The target was guanine deaminase from Actinomycetes.

Target sequence: MTDFLQHVLTKAVAASLAHVESGGIPFVGVIVDGERVLSEFGVNRVHETGDPTAHAEIVAIRDALAASGRTELRGTILLATGEPCGMCYRYALDTGITDIRVAVPRDEVAALGFDYRDSYRSFGITDTIRGSHMHPLRVPGDTEPFTRFLSLHNI

Starting minibinder sequence: MKLIKELIKVINGEAKDTDDLYNKIVDFFKENGVEITEEEKEELYELAAYHEAGVDPNDQGSPEGDRALFFWYRAYMLIEKAELAQ

Co-folded model of the target and the binder:
């Protein structure tokens, strides 16, 4: 189980780096059920769709629902290259996902230039809720997409 | 999610003011068979108000931006419930 999750999350980190090289932000989400990948790698689609909710994790969840035909994702795991913002946490929980594995946690993501920590209050994501559902899962090279993004944008 | 794309078109379409935009959003949900509570109507009014005030829901880290994003999220959840129940 953990070896499979690390493998998939390592691939998500590679996808994040590729997305950054094409001009995107370094967030990738993906949904797994046991040892089955249920979604494509989700990336931020806000600019191209005009949908302000189309964050990487939400894109992945929407894709998993559509591909599986499910109405909810109880028992699945969200893998995230960077810790989700408050909206994405809320959507995951509202969709029945209670296990969220994160390569780069929110304080480190904030230090790398993506500070979404203020969004948690607006979406009712308390420290207790976060502590109950988020589990760090570090993989080799997981910060590289973030540092590459900063380099490309002179930050 | 076909309905979210159409909602985005409604919100970004022509409207005279907040009340007009709100009515178009409510009509959109009515025309698509989505039942909305009085509380949800209040949330849709806030969505229209933030949009007409020019508040950018993508401006994360600002209280107004995060509030605008919250009301977008609430509207999305109404659409998703309707689409998944079918």
């Amino acid at each position: 189980m953990t070896d499979f999750l690390q493998h998939v999350l390592t691939k998500a980190v590679a996808a994040s780096l590729a997305h950054v090289e094409s001009g995107g932000i370094p967030f990738v989400g993906v949904i797994v059920d046991g040892e089955r990948v249920l979604s494509e790698f989700g990336v931020n689609r806000v600019h191209e769709t005009g949908d302000p909710t189309a964050h990487a994790e939400i894109v992945a969840i929407r894709d998993a629902l559509a591909a599986s035909g499910r109405t909810e994702l109880r028992g699945t795991i969200l893998l995230a290259t960077g810790e989700p913002c408050g909206m994405c946490y809320r959507y995951a929980l509202d969709t029945g996902i209670t296990d969220i594995r994160v390569a780069v946690p929110r304080d480190e993501v904030a230090a790398l230039g993506f500070d979404y920590r203020d969004s948690y209050r607006s979406f009712g994501i308390t420290d207790t809720i976060r502590g109950s559902h988020m589990h760090p899962l570090r993989v080799p090279g997981d910060t590289e997409p973030f540092t590459r993004f900063l380099s490309l944008h002179n930050i | 999610m076909k309905l979210i794309k159409e909602l985005i078109k409604v919100i970004n379409g022509e409207a005279k003011d907040t009340d007009d935009l709100y009515n178009k959003i409510v009509d959109f949900f009515k025309e698509n068979g989505v039942e909305i509570t009085e509380e949800e109507k209040e949330e849709l009014y806030e969505l229209a108000a933030y949009h007409e005030a020019g508040v950018d829901p993508n401006d994360q880290g600002s209280p107004e931006g995060d509030r605008a994003l919250f009301f977008w999220y609430r509207a999305y959840m109404l659409i998703e419930k309707a689409e998944l129940a079918q």

All structures and changes in binding described here were inferred by computation, and none was measured.

## Mutant 1

Combining p.Ile4Phe and p.Tyr73Gly in the binder made predicted binding much weaker than that of the starting design, the initial reference. Binder Tyr73, in helix 4, had rested against target Met87, Arg90, Tyr91 and Phe123, hydrogen bonding to Asp94 and the Tyr91 backbone. Glycine only grazed target Thr53. Phe4 leaned on target Asp51 and binder Asn58 gained hydrogen bonds, but these apparently could not compensate.

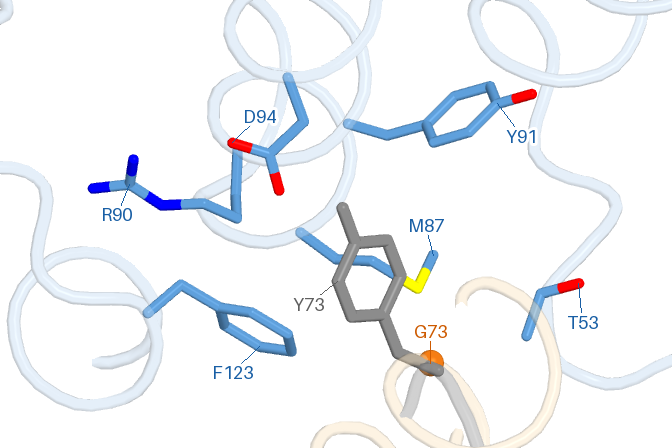
Mutation p.Tyr73Gly, with the old side chain in gray, the new residue in orange and target residues, including Tyr91 and Asp94, in blue. In every panel, a dashed line is a polar contact in that particular model; the description keeps to bonds found in a majority of the models.

## Mutant 2

The pair p.Tyr73Glu and p.Glu80Asp brought a large predicted loss. Both original residues had packed against and hydrogen bonded to target Tyr91. The mutant could not be placed reliably, although a carboxylate at position 73 would plausibly be unwelcome near target Asp94.

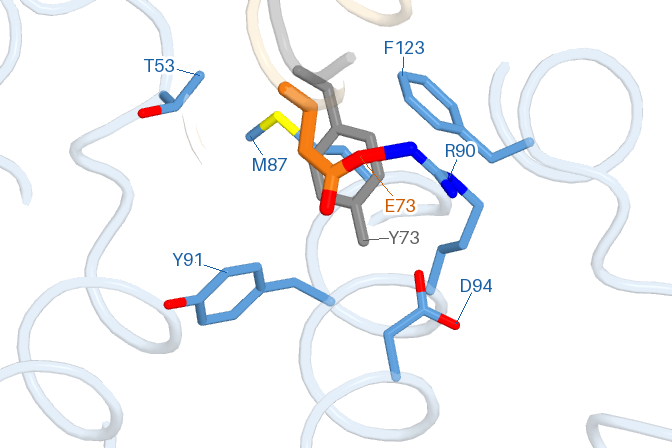
Mutation p.Tyr73Glu with target Met87, Arg90, Tyr91 and Asp94.

## Mutant 3

With p.Asn58Phe and p.Leu69Val, predicted binding was far weaker. Phe58 pressed against target Val46, Gly50 and Pro52, on a loop that asparagine had only brushed. Val69 retained leucine's target partners, Pro52, Met87 and Phe123. The contacts therefore left the loss unexplained.

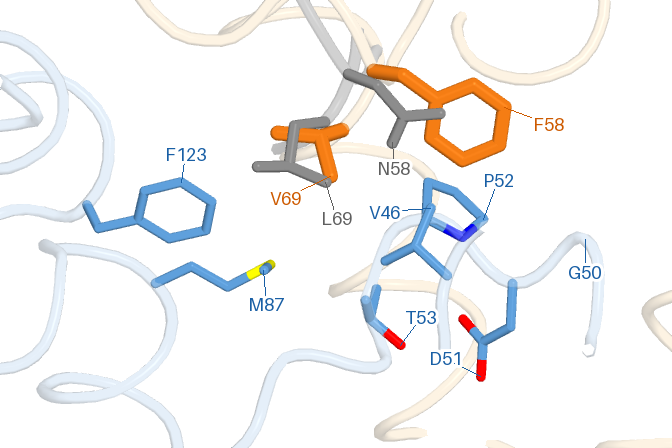
Mutations p.Leu69Val and p.Asn58Phe with target Val46, Pro52, Met87 and Phe123.

## Mutant 4

Introducing p.Tyr73Val with p.Met77Phe caused a large predicted loss. Both replaced residues had lain against target Tyr91, and no dependable binding mode emerged without them. Valine lacks tyrosine's reach and hydroxyl, a possible explanation, but Phe77 may also have contributed.

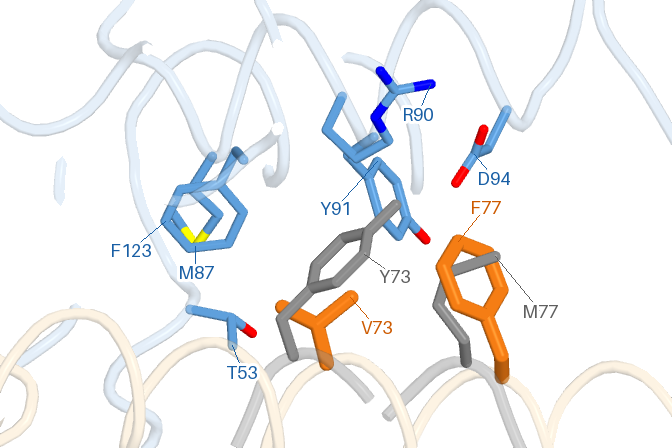
Mutations p.Tyr73Val and p.Met77Phe with target Met87, Tyr91 and Phe123.

## Mutant 5

Together, p.Gln60Val and p.Asp66Asn strengthened predicted binding, and this mutant became the reference. Val60, in a binder loop, stayed against target Tyr116. Asn66 kept the contact with target Ser119 and added a hydrogen bond to Asp118. Removing a negative charge near that aspartate may have helped, though neither mutation was tested alone.

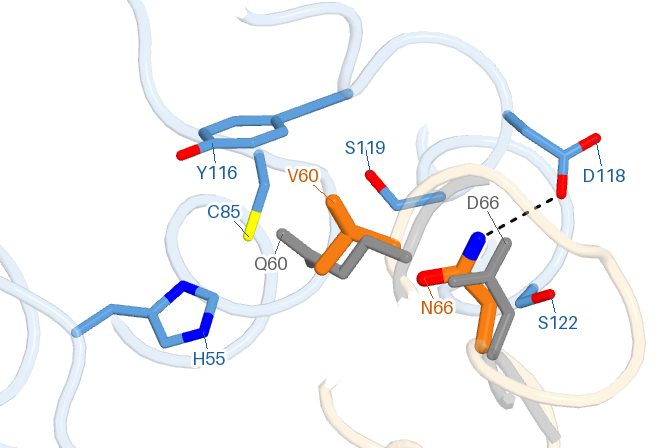
Mutations p.Asp66Asn and p.Gln60Val with target Tyr116, Asp118 and Ser119.

## Mutant 6

Mutations p.Val60Leu and p.Leu69Gln gave a predicted loss. Leu60 reached target Cys85 as well as Tyr116. Gln69 hydrogen bonded to target His55 and kept Met87, but lost Pro52 and Phe123. A polar amide may have suited this nonpolar patch less well than leucine.

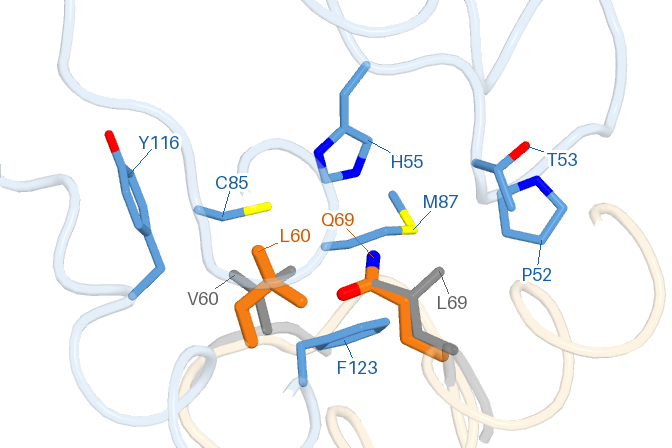
Mutations p.Leu69Gln and p.Val60Leu with target His55, Cys85, Met87 and Tyr116.

## Mutant 7

On its own, p.Tyr73Ile left predicted binding much weaker. The binder's position on the target became uncertain. This mutant isolated the importance of Tyr73 and suggested that hydrophobicity was insufficient: the site probably required the aromatic ring, its hydroxyl or both.

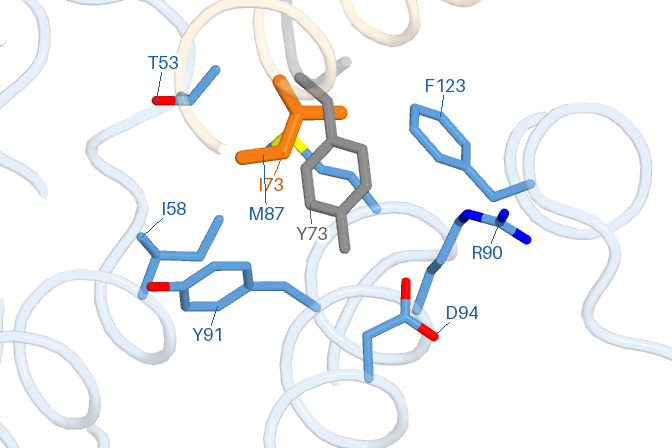
Mutation p.Tyr73Ile with target Met87, Arg90, Tyr91 and Asp94.

## Mutant 8

After p.Leu84Asp, predicted binding was essentially unchanged. Leucine had rested on target Thr71, which aspartate scarcely reached. This contact near the binder's C terminus thus seemed to contribute little, and the reference was retained.

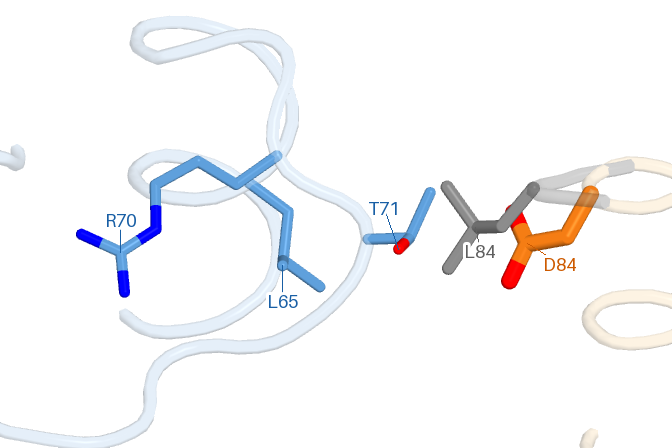
Mutation p.Leu84Asp with target Leu65, Arg70 and Thr71.

## Mutant 9

Pairing p.Arg67Tyr with p.Phe70Leu produced no clear predicted gain or loss, and neither was kept. Both side chains at position 67 merely skimmed target Ser122. Leu70 preserved the packing against target Phe123, suggesting that a ring was dispensable there, while binder Leu69 gained contact with target Thr53.

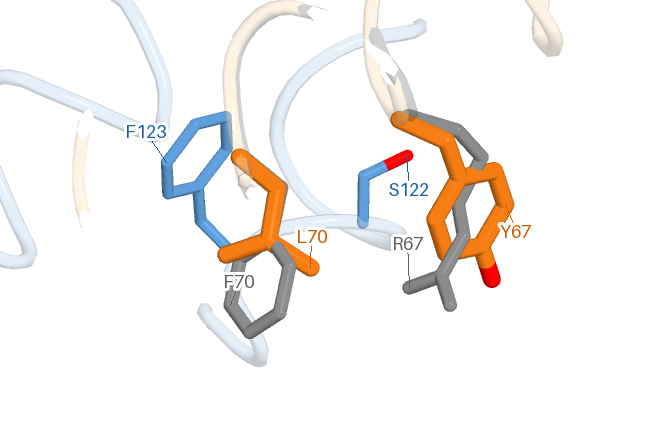
Mutations p.Phe70Leu and p.Arg67Tyr with target Ser122 and Phe123.

## Mutant 10

Mutation p.Asn58Ser was about neutral for predicted binding and was not adopted. Asparagine had lightly touched target Val46 and Pro52, and serine brushed only Val46. Either small polar residue appeared adequate at this edge of the interface.

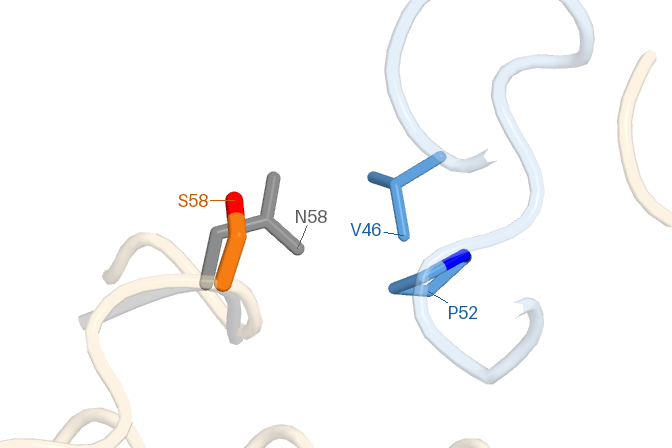
Mutation p.Asn58Ser with target Val46 and Pro52.

## Mutant 11

When p.Ser62His accompanied p.Arg67Tyr, predicted binding weakened. His62 lost serine's faint contact with target Asp118, Tyr67 remained at the fringe of target Ser122, and binder Asn12 gained a hydrogen bond to the target Gly50 backbone. These small shifts did not account for the outcome.

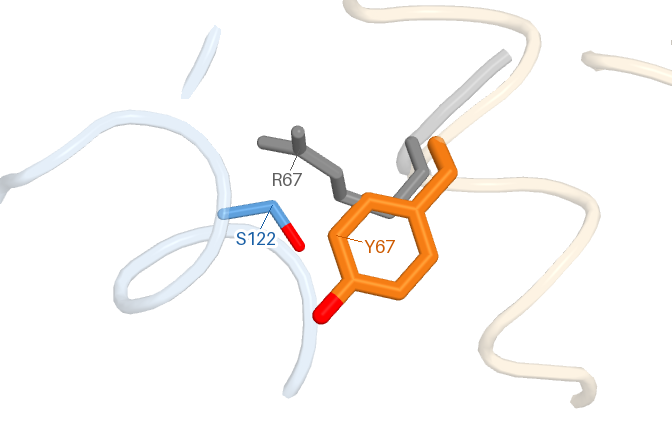
Mutation p.Arg67Tyr with target Ser122.

## Mutant 12

Mutations p.Val60Gln and p.Glu80Gln yielded a predicted gain, and both entered the reference. The restored Gln60 touched target Cys85 in addition to Tyr116. Gln80 maintained glutamate's packing and hydrogen bond with target Tyr91, so that interaction seemed not to need a charge. The benefit could have come from either position or both.

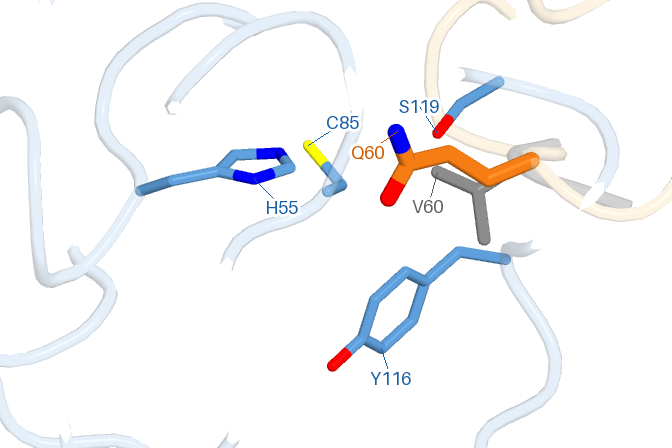
Mutation p.Val60Gln with target His55, Cys85, Tyr116 and Ser119.

## Mutant 13

With p.Tyr76Val alone, predicted binding was stronger, and the reference was updated. Tyr76 had packed against and hydrogen bonded to target Arg62 and Tyr91, whereas valine only grazed target Asp51, Thr53 and Arg62. Binder Asn12 gained a hydrogen bond to the target Gly50 backbone, and binder Pro63 lost its packing against target Asp118. The smaller side chain may have let the binder settle more comfortably, but the contacts offered no clear explanation.

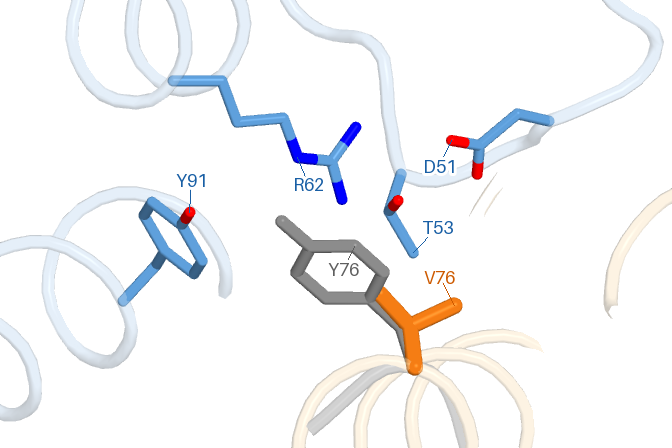
Mutation p.Tyr76Val with target Asp51, Thr53, Arg62 and Tyr91.

## Mutant 14

The combination of p.Ile4Leu and p.Pro57Arg left predicted binding about level and was not carried forward. Leu4 loosened isoleucine's contact with target Arg62, while Arg57 lay against target Pro52 as proline had. Added hydrogen bonds, from binder Trp72 to target Asp51 and from binder Tyr73 to the target Tyr91 backbone, brought no evident net benefit.

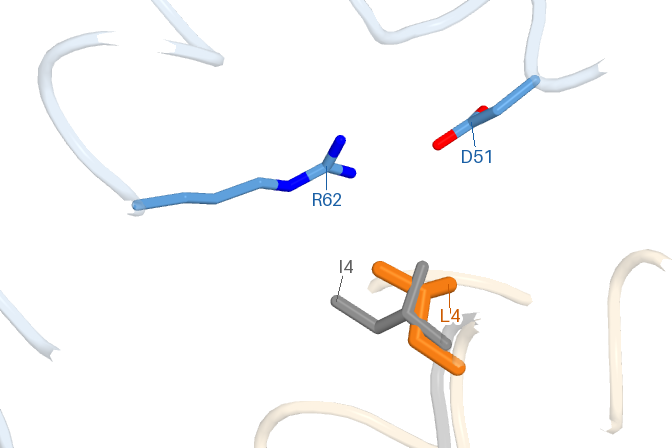
Mutation p.Ile4Leu with target Asp51 and Arg62.

## Mutant 15

Joining p.Asn58Phe to p.Gln80Leu led to a large predicted loss. Leu80 still lay against target Tyr91 but could not hydrogen bond to it, and Phe58 pressed on target Val46 and Pro52. Both mutants containing Phe58 fared badly, hinting that bulk was unfavorable there, although each carried another mutation.

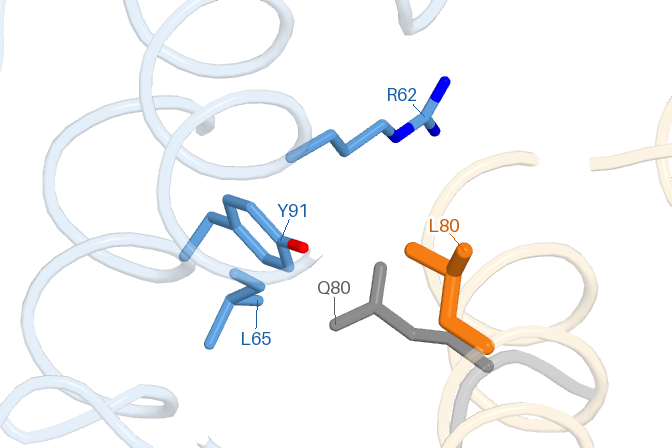
Mutation p.Gln80Leu with target Arg62, Leu65 and Tyr91.

## Mutant 16

Mutation p.Leu69Met made no appreciable difference to predicted binding, so the reference stood. Methionine kept target Pro52, Met87 and Phe123 and added Thr53, while binder Asn58 gained hydrogen bonds to target His55 and the Pro52 backbone. A nonpolar side chain of similar size appeared to serve as well as leucine.

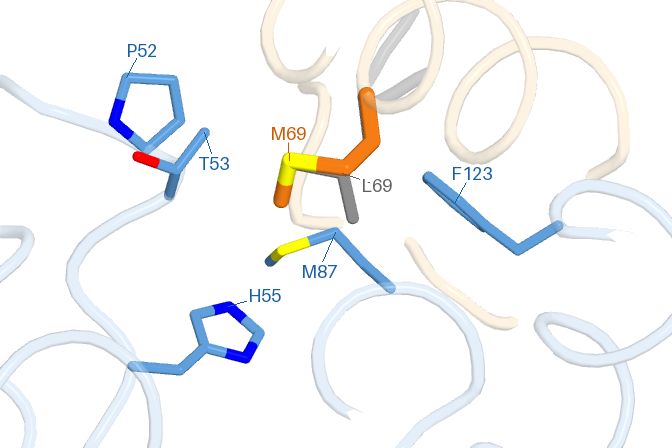
Mutation p.Leu69Met with target Pro52, Thr53, Met87 and Phe123.

## Preferences of the target

The best design was mutant 13, which differed from the start by p.Asp66Asn, p.Tyr76Val and p.Glu80Gln. Its predicted binding was far stronger than that of the starting design, and its interface was modelled with confidence.

Final sequence: MKLIKELIKVINGEAKDTDDLYNKIVDFFKENGVEITEEEKEELYELAAYHEAGVDPNDQGSPEGNRALFFWYRAVMLIQKAELAQ

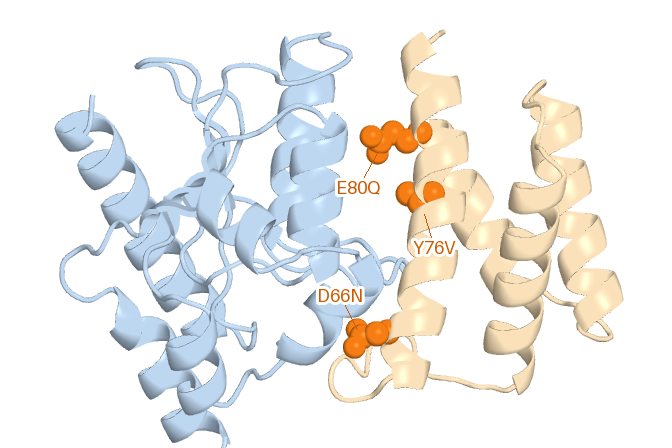
The final complex, with the target in pale blue, the binder in pale orange and side chains differing from the start as orange spheres.

The predictions favored an interface built on binder helix 4, above all on Tyr73, which packed among target Met87, Arg90, Tyr91 and Phe123 and hydrogen bonded to Asp94. Every mutant lacking it suffered a large predicted loss. Nearby, they favored leucine or methionine at position 69, against target Pro52, Met87 and Phe123, and accepted phenylalanine or leucine at 70. Valine was preferred to tyrosine at 76, despite making less contact.

Less certainly, because the evidence came from paired mutations, the predictions favored neutral amides on the binder: Gln60 beside target Tyr116, Asn66 near target Asp118 and Ser119, and Gln80 hydrogen bonded to target Tyr91. With the same caveat, they argued against phenylalanine at binder position 58, histidine at 62, valine or glutamine at 69, and leucine at 80.